Antibody Fv variants against a sigma-70 region 4 domain

The target was an RNA polymerase sigma factor 70 region 4 type 2 domain-containing protein from Actinomycetota.

Target sequence: MAPDSSAKTIAELIATLPEEERLILTLHLVNMISATEIAEKLGVPERAVSSVIASGRSRLIGLIS

Starting Fv: VH: EVQLVESGGGLVQPDGSLRLSCAVSGYVSGLKQSDNWIRQTPGKGLEWVASVSNDGDTSYNPSVKGRITISRDGSKNTFYLQMNSLRAEDTAVYYCAKLHTLGGVITITVWGQGTLVTVSS VL: DIQLTQSPSSLSASVGDRVTITCRASKSISDDGENYLNWYQQKPGRAPKLLIYAADELQSGVPSRFSGSGSGTHFTLTISSLQPEDFATYYCQQAYSNPLTFGQGTKVEIK

Structure prediction before any mutation:
Amino acid sequence: MAPDSSAKTIAELIATLPEEERLILTLHLVNMISATEIAEKLGVPERAVSSVIASGRSRLIGLIS
Amino acid sequence: EVQLVESGGGLVQPDGSLRLSCAVSGYVSGLKQSDNWIRQTPGKGLEWVASVSNDGDTSYNPSVKGRITISRDGSKNTFYLQMNSLRAEDTAVYYCAKLHTLGGVITITVWGQGTLVTVSS
Amino acid sequence: DIQLTQSPSSLSASVGDRVTITCRASKSISDDGENYLNWYQQKPGRAPKLLIYAADELQSGVPSRFSGSGSGTHFTLTISSLQPEDFATYYCQQAYSNPLTFGQGTKVEIK
């Protein structure tokens, strides 16, 4: 089986998402910043960040499958 | 890191006008947010006055009866409260505040220091 | 408009005391398992600071002695062991519908 040259990186998949989700998922999944630190830097509640990360991960898994 | 700083408060006569400004630093593009004015009096506590969303949609507390207008400049680094036909009951400390709706959680996490508006007798 | 009524309006307590403040809404401010009730602390001469959101979630940087509970029309803020820096005025705030409204405040004084 040859490698699939059309495979997308996490960053490329994130680019397909709505702007608010792109921001949060880029910080968390690409820049490796914790939900806690994201919440502090952006001035938003941590649970709100965690909720977006959870739903974003589910959406990205759906795009891969 | 988002900071809000109010200016433009002061002493004004009844029926006068005053324009408050809120300078926004550390603005984060990409968040669903609204810019808000909230005022506080010793007798009535905290009262939400007006908001303007990212999309420019405005909302007002019915108590201000069209005497007050919120607006934002194109850069989104400054927003304003225009107050006309001022009355004694408009005497308050005015705060600017940032409201977020991320993940369905609606909060005000960033407030300015406040600016005092006094409507003299 | 949704009216929020806090009890008590003021209280005096000693360092180490457990303090409970209630907030009652004139109609339910809960929907789909989400509680649209926030708590703020305000010290004299300062802007309010978010303590609790969604009725029971602790904001980043807020000490764990603060907690919140409730749903529907009845909510509580608890300080498990009052510290000198906790004397302030506490406000509840609903984010269910416009106009956004605040409780009248509860002033906590140290004896």
């Amino acid at each position: 089986m040859a490698p699939d040259s059309s495979a997308k990186t996490i960053a490329e998949l994130i680019a397909t998402l709505p702007e608010e989700e792109r921001l949060i998922l880029t910080l968390h999944l690409v820049n490796m910043i914790s939900a806690t630190e994201i919440a502090e830097k952006l001035g938003v509640p941590e649970r709100a960040v965690s909720s977006v990360i959870a739903s974003g991960r589910s959406r990205l898994i759906g795009l891969i499958s | 890191e988002v900071q809000l700083v109010e200016s433009g408060g002061g002493l004004v006569q009844p029926d006068g006008s005053l324009r408050l400004s809120c300078a926004v630093s550390g603005y984060v593009s990409g968040l669903k947010q609204s810019d808000n004015w909230i005022r506080q009096t010793p007798g009535k506590g905290l009262e939400w006055v007006a908001s303007v969303s990212n999309d420019g949609d405005t909302s007002y507390n019915p108590s201000v009866k069209g005497r007050i207008t919120i607006s934002r400049d194109g850069s989104k680094n400054t927003f304003y409260l225009q107050m006309n036909s001022l009355r004694a009951e408009d005497t308050a400390v005015y705060y600017c505040a940032k409201l977020h709706t991320l993940g369905g959680v609606i909060t005000i996490t960033v407030w300015g220091q406040g600016t005092l508006v006094t409507v003299s007798s | 408009d949704i009216q929020l009524t806090q009890s008590p309006s003021s209280l005096s307590a000693s360092v180490g005391d457990r303090v409970t403040i209630t907030c009652r809404a004139s109609k339910s401010i809960s929907d789909d398992g989400e509680n649209y009730l926030n708590w703020y602390q305000q010290k004299p001469g300062r802007a309010p600071k978010l303590l609790i959101y969604a009725a029971d979630e602790l904001q980043s940087g807020v000490p764990s002695r603060f907690s919140g509970s409730g749903s529907g029309t009845h909510f509580t803020l608890t300080i498990s062991s009052l510290q000198p820096e906790d004397f302030a005025t506490y406000y509840c705030q609903q984010a269910y519908s416009n106009p956004l409204t605040f409780g009248q405040g509860t002033k906590v004084e140290i004896k």

Nothing was measured in a lab: every structure and outcome was computed. Residues are numbered sequentially along each chain. Binder residues are marked HC (heavy chain) or LC (light chain), and unmarked residues are the target's.

The starting design sat across the Gly43–Val44–Pro45 loop and nearby helices. CDR-H1 lay against Glu20, Leu23 and Leu42, CDR-H3 covered the loop and reached Ile24 and Val52, and the LC gathered around Arg47. Each variant was built on the best design so far, called the parent.

Variant 1. LC Tyr53→Trp changed a framework residue that rested on Pro45 and Arg47 and hydrogen-bonded to the Arg47 backbone. With Trp in place, the Fv was predicted to bind worse, and it had no reliable pose. The larger indole probably could not reproduce the tyrosine's fit and hydrogen-bond geometry.

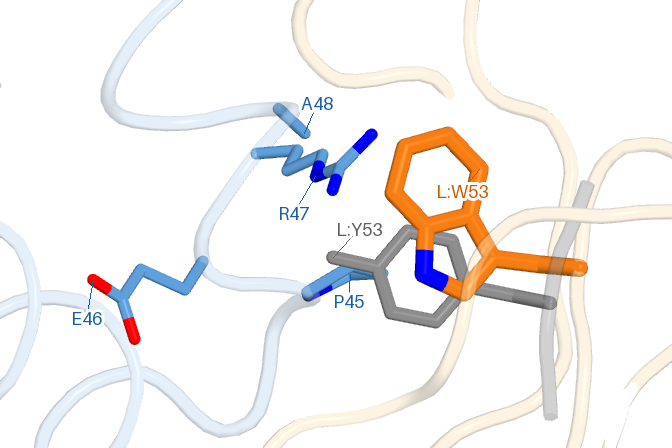
LC Tyr53→Trp near Pro45, Glu46, Arg47 and Ala48, with the old side chain gray, the new one orange and target residues blue. In every panel, a dashed line is a polar contact in that particular model; the discussion ignores those that don't recur across predictions.

Variant 2. HC Thr109→Ile replaced a CDR-H3 residue that touched Gly43 and hydrogen-bonded to its backbone. Versus the parent, modelled binding was worse, and the placement was uncertain. Ile both removes the hydroxyl and adds bulk, and its extra length may have been awkward so near the target's main chain.

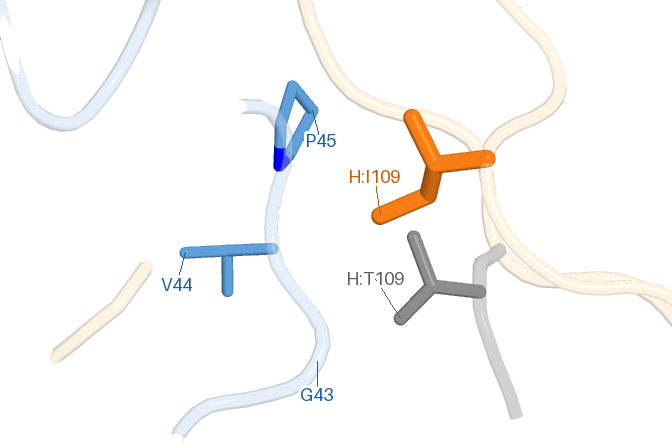
HC Thr109→Ile beside Gly43, Val44 and Pro45.

Variant 3. HC Val28→Phe altered a CDR-H1 side chain that leaned on Leu42. Predicted engagement of the target waned. No dependable complex emerged, but since both residues are hydrophobic, the size or shape of the ring was the likely problem.

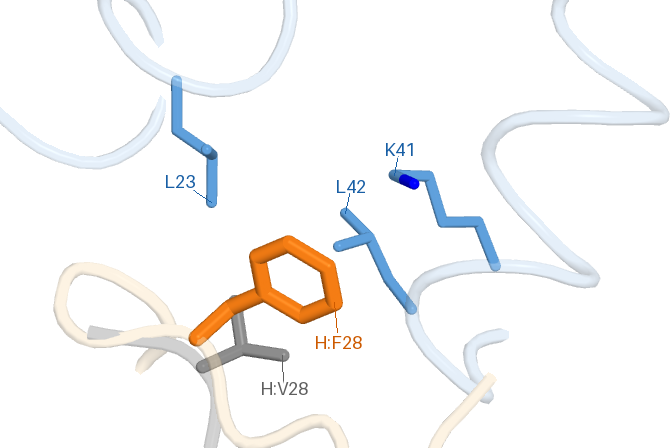
HC Val28→Phe with Leu23, Lys41 and Leu42.

Variant 4. HC Gly30→Glu added a side chain where CDR-H1 only grazed Glu19, Glu20 and Leu23. Computed binding was weaker, without a settled pose. A carboxylate may have been repelled by the target's glutamates, or the loop may have needed glycine's backbone freedom.

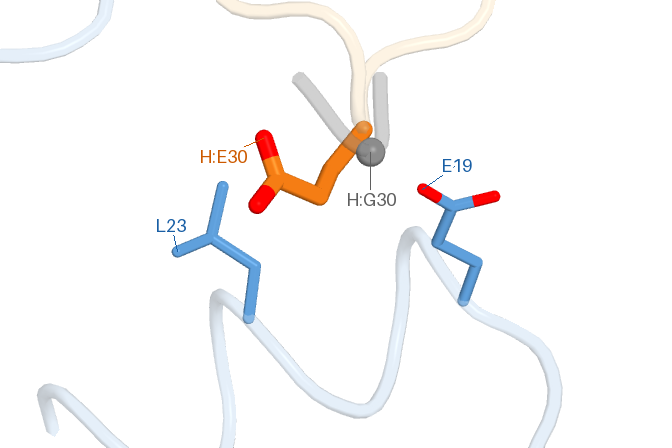
HC Gly30→Glu near Glu19 and Leu23.

Variant 5. HC Leu102→Tyr and LC Tyr53→Asn were made together. The CDR-H3 leucine nestled among Glu20, Ile24, Val44, Ala48, Val49 and Val52, while the tyrosine held Pro45 and Arg47. Predicted affinity was far lower than the parent's, and the Fv could not be placed with confidence. Crowding at the first site and loss of the ring at the second were both plausible, and this variant could not separate them.

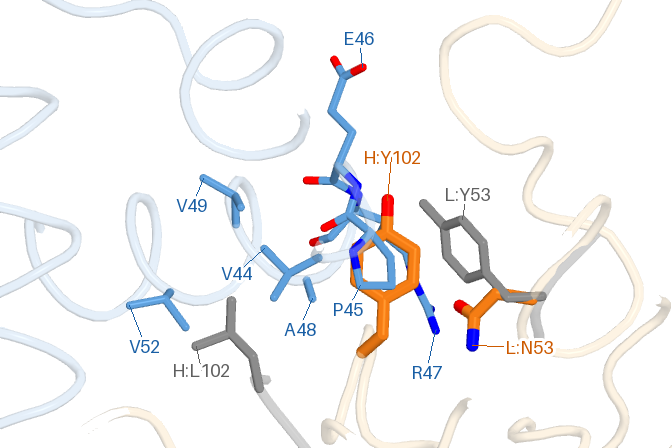
HC Leu102→Tyr and LC Tyr53→Asn overlaid on the parent's pose, with Val44 through Val49 and Val52.

Variant 6. HC Lys32→Leu changed a CDR-H1 residue that lay against Glu20 and hydrogen-bonded to it through its own backbone. With Leu there, the Fv was expected to bind worse, and its position was unresolved. Leu could in principle keep a backbone bond, so the loss more likely reflected removing a positive charge beside an acidic patch.

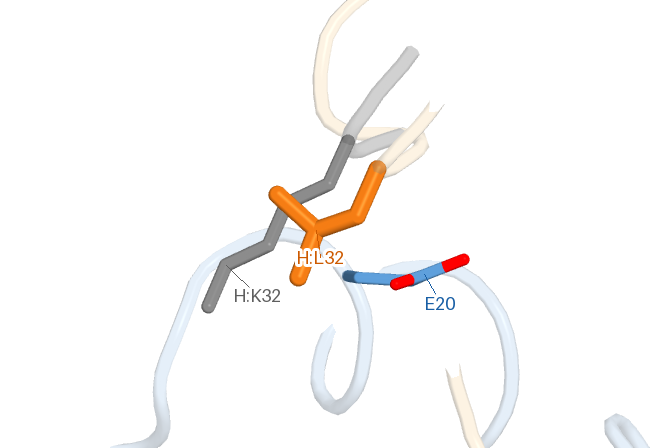
HC Lys32→Leu next to Glu20.

Variant 7. LC Tyr53→Arg exchanged the ring that lay on Pro45 and bonded to the Arg47 backbone for a flexible cation. Against the parent, predicted binding was far worse, with no trustworthy pose. The change probably gave up aromatic packing while bringing like charge close to Arg47.

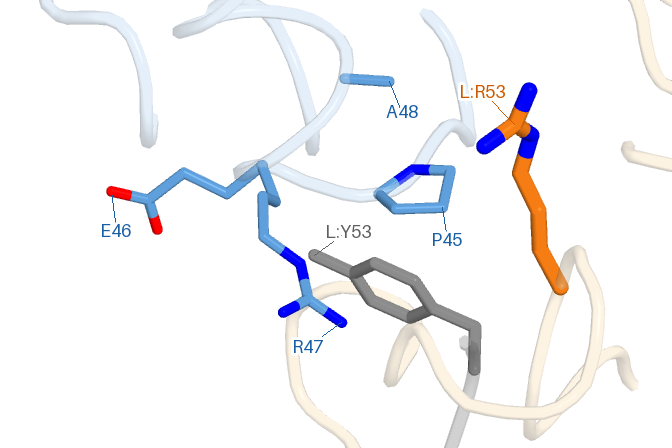
LC Tyr53→Arg near Pro45, Glu46, Arg47 and Ala48.

Variant 8. HC Leu31→His replaced the CDR-H1 side chain that contacted Glu20, Leu23 and Leu42. Modelled engagement fell, and no clear binding mode was found. A flat, polar imidazole was presumably a poorer partner for the target's leucines.

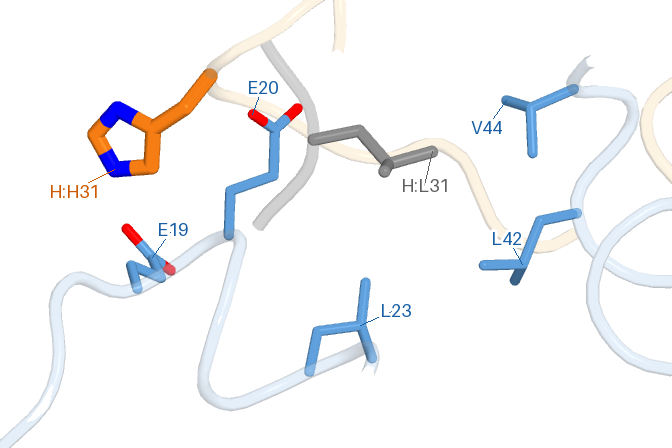
HC Leu31→His overlaid on the parent's pose, with Glu19, Glu20, Leu23, Leu42 and Val44.

Variant 9. LC Tyr53→Phe kept the ring that sat on Pro45 and Arg47 but removed its hydroxyl. Predicted binding was weaker, and the pose was uncertain. Because so little else differed, this suggested that the hydrogen bond to the Arg47 backbone mattered alongside the packing.

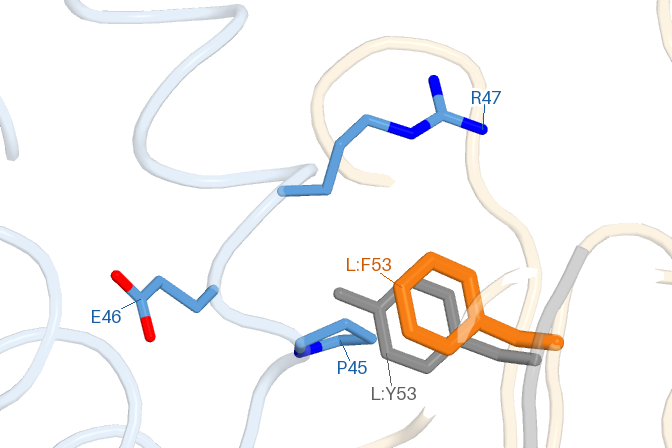
LC Tyr53→Phe beside Pro45, Glu46 and Arg47.

Variant 10. HC His100→Pro was paired with LC Asn98→Ser. The CDR-H3 histidine touched Val44, whereas the CDR-L3 asparagine had no consistent target contact. Computed affinity was higher, and this variant became the parent. HC Pro100 still met Val44, and LC Ser98 likewise made no steady contact. HC Leu31 and HC Thr109 both gained Val44, while HC Leu31 let go of Leu23 and Leu42. Proline may have shaped CDR-H3 to fit around Val44, although the pairing prevented crediting either change alone.

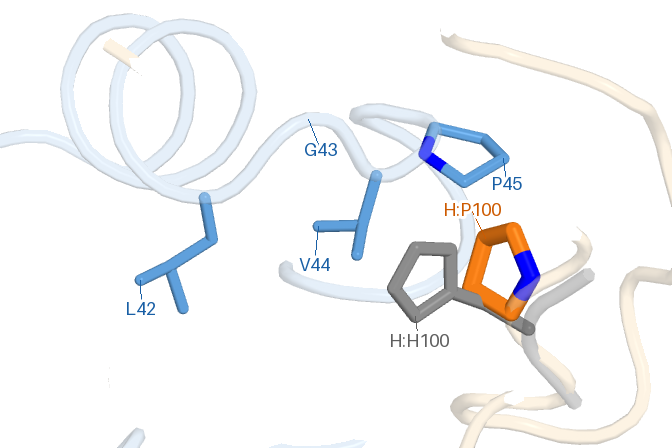
HC His100→Pro with Leu42, Gly43, Val44 and Pro45.

Variant 11. HC Thr109→Ile was tried on the new parent, where the threonine bonded to the Gly43 backbone and lay along Gly43, Val44 and Pro45. With Ile in place, the Fv was predicted to bind about the same, and the parent was retained. HC Ile109 made no lasting contact. HC Leu31 lost Glu20 and Val44, and HC Lys32 lost its bond to Glu20. In exchange, HC Val2 formed a backbone-to-backbone hydrogen bond with Lys41, the HC Gly103 backbone bonded to Glu20, and HC Ile108 met Val44. The gains apparently offset the losses, and the contrast with variant 2 showed that a change's effect could depend on its parent.

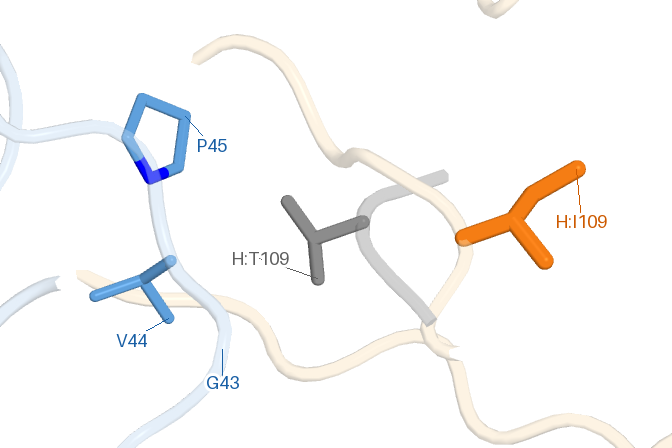
HC Thr109→Ile alongside Gly43, Val44 and Pro45.

Variant 12. HC Leu102→Tyr was made alone, at the residue surrounded by Glu20, Ile24, Val44, Ala48, Val49 and Val52. Versus the parent, modelled binding was far worse, and no credible pose remained. This largely aliphatic patch probably had no room for a rigid ring with a polar tip. The change might therefore have been enough to explain variant 5, though the parents differed.

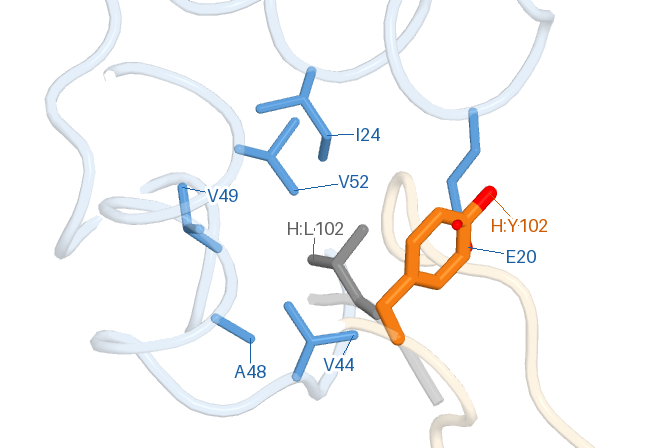
HC Leu102→Tyr overlaid on the parent's pose, among Glu20, Ile24, Val44, Ala48, Val49 and Val52.

Variant 13. HC Val105→Ile lengthened a CDR-H3 side chain that rested on Pro45 and Ala48. Predicted engagement intensified, and the change was carried forward. HC Ile105 kept those contacts and also reached Arg47. The extra carbon likely filled space at the start of that helix while preserving valine's branched shape.

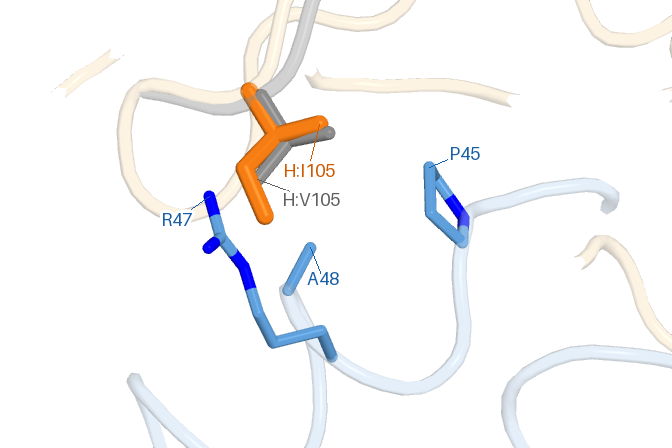
HC Val105→Ile against Pro45, Arg47 and Ala48.

Variant 14. HC Thr109→Val put a methyl in place of the hydroxyl on the residue that bonded to Gly43 and lined Gly43, Val44 and Pro45. Computed binding was stronger, making this the parent. HC Val109 lost the hydrogen bond but kept the packing. HC Val110 now touched Gly43, and the backbones of HC Val2 and Lys41 formed a hydrogen bond. That bond had also appeared with Ile, without a net gain. Valine's advantage was probably that it matched threonine's size and stayed seated on the nonpolar loop.

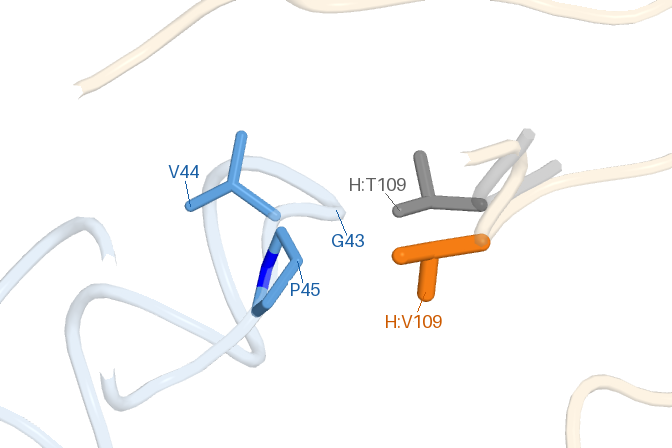
HC Thr109→Val along Gly43, Val44 and Pro45.

Variant 15. HC Pro100→Ala removed the ring from the CDR-H3 residue facing Val44. Predicted affinity was far lower, so the parent stood. HC Ala100 still touched Val44, while HC Leu31 lost Glu20 and picked up Leu23. These small shifts did not explain so large a drop. Proline's backbone constraint may have been what counted, consistent with a role for it in variant 10.

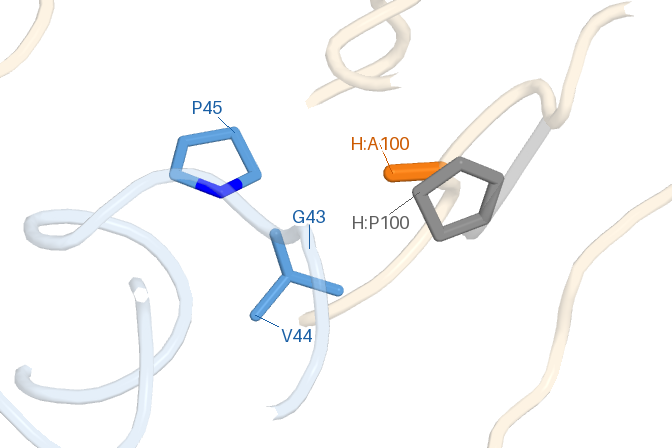
HC Pro100→Ala near Gly43, Val44 and Pro45.

The best design was variant 14, carrying HC His100→Pro, HC Val105→Ile, HC Thr109→Val and LC Asn98→Ser. It was predicted to bind far better than the starting Fv, with a confidently modelled interface.

Final Fv: VH: EVQLVESGGGLVQPDGSLRLSCAVSGYVSGLKQSDNWIRQTPGKGLEWVASVSNDGDTSYNPSVKGRITISRDGSKNTFYLQMNSLRAEDTAVYYCAKLPTLGGIITIVVWGQGTLVTVSS VL: DIQLTQSPSSLSASVGDRVTITCRASKSISDDGENYLNWYQQKPGRAPKLLIYAADELQSGVPSRFSGSGSGTHFTLTISSLQPEDFATYYCQQAYSSPLTFGQGTKVEIK

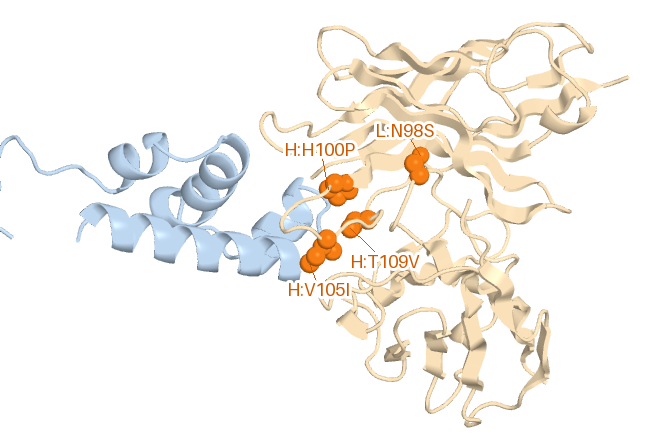
The whole final complex, with the target pale blue, the binder pale orange and side chains that differ from the start as orange spheres.

Overall, the predictions favored a compact, nonpolar CDR-H3 fitted over the Gly43–Pro45 loop and adjoining helices. That meant Pro at HC 100 against Val44, Leu at HC 102 in the patch around Ile24 and Val52, Ile at HC 105 reaching Arg47, and Val at HC 109 along the loop. In CDR-H1 they favored aliphatic HC Val28 and HC Leu31 near Leu42, with HC Gly30 and positively charged HC Lys32 by the acidic Glu19 and Glu20. At Arg47 they favored LC Tyr53, apparently for both its ring and its hydroxyl. LC Glu34 and LC Glu57 formed salt bridges with that arginine in the final model, though neither was varied.

The predictions argued against rings at HC 28, 31 and 102, Glu at HC 30, Leu at HC 32, Ala at HC 100, and Trp, Phe or Arg at LC 53. Ile at HC 109 brought no benefit. Small adjustments to CDR-H3 packing were better supported than large additions of bulk.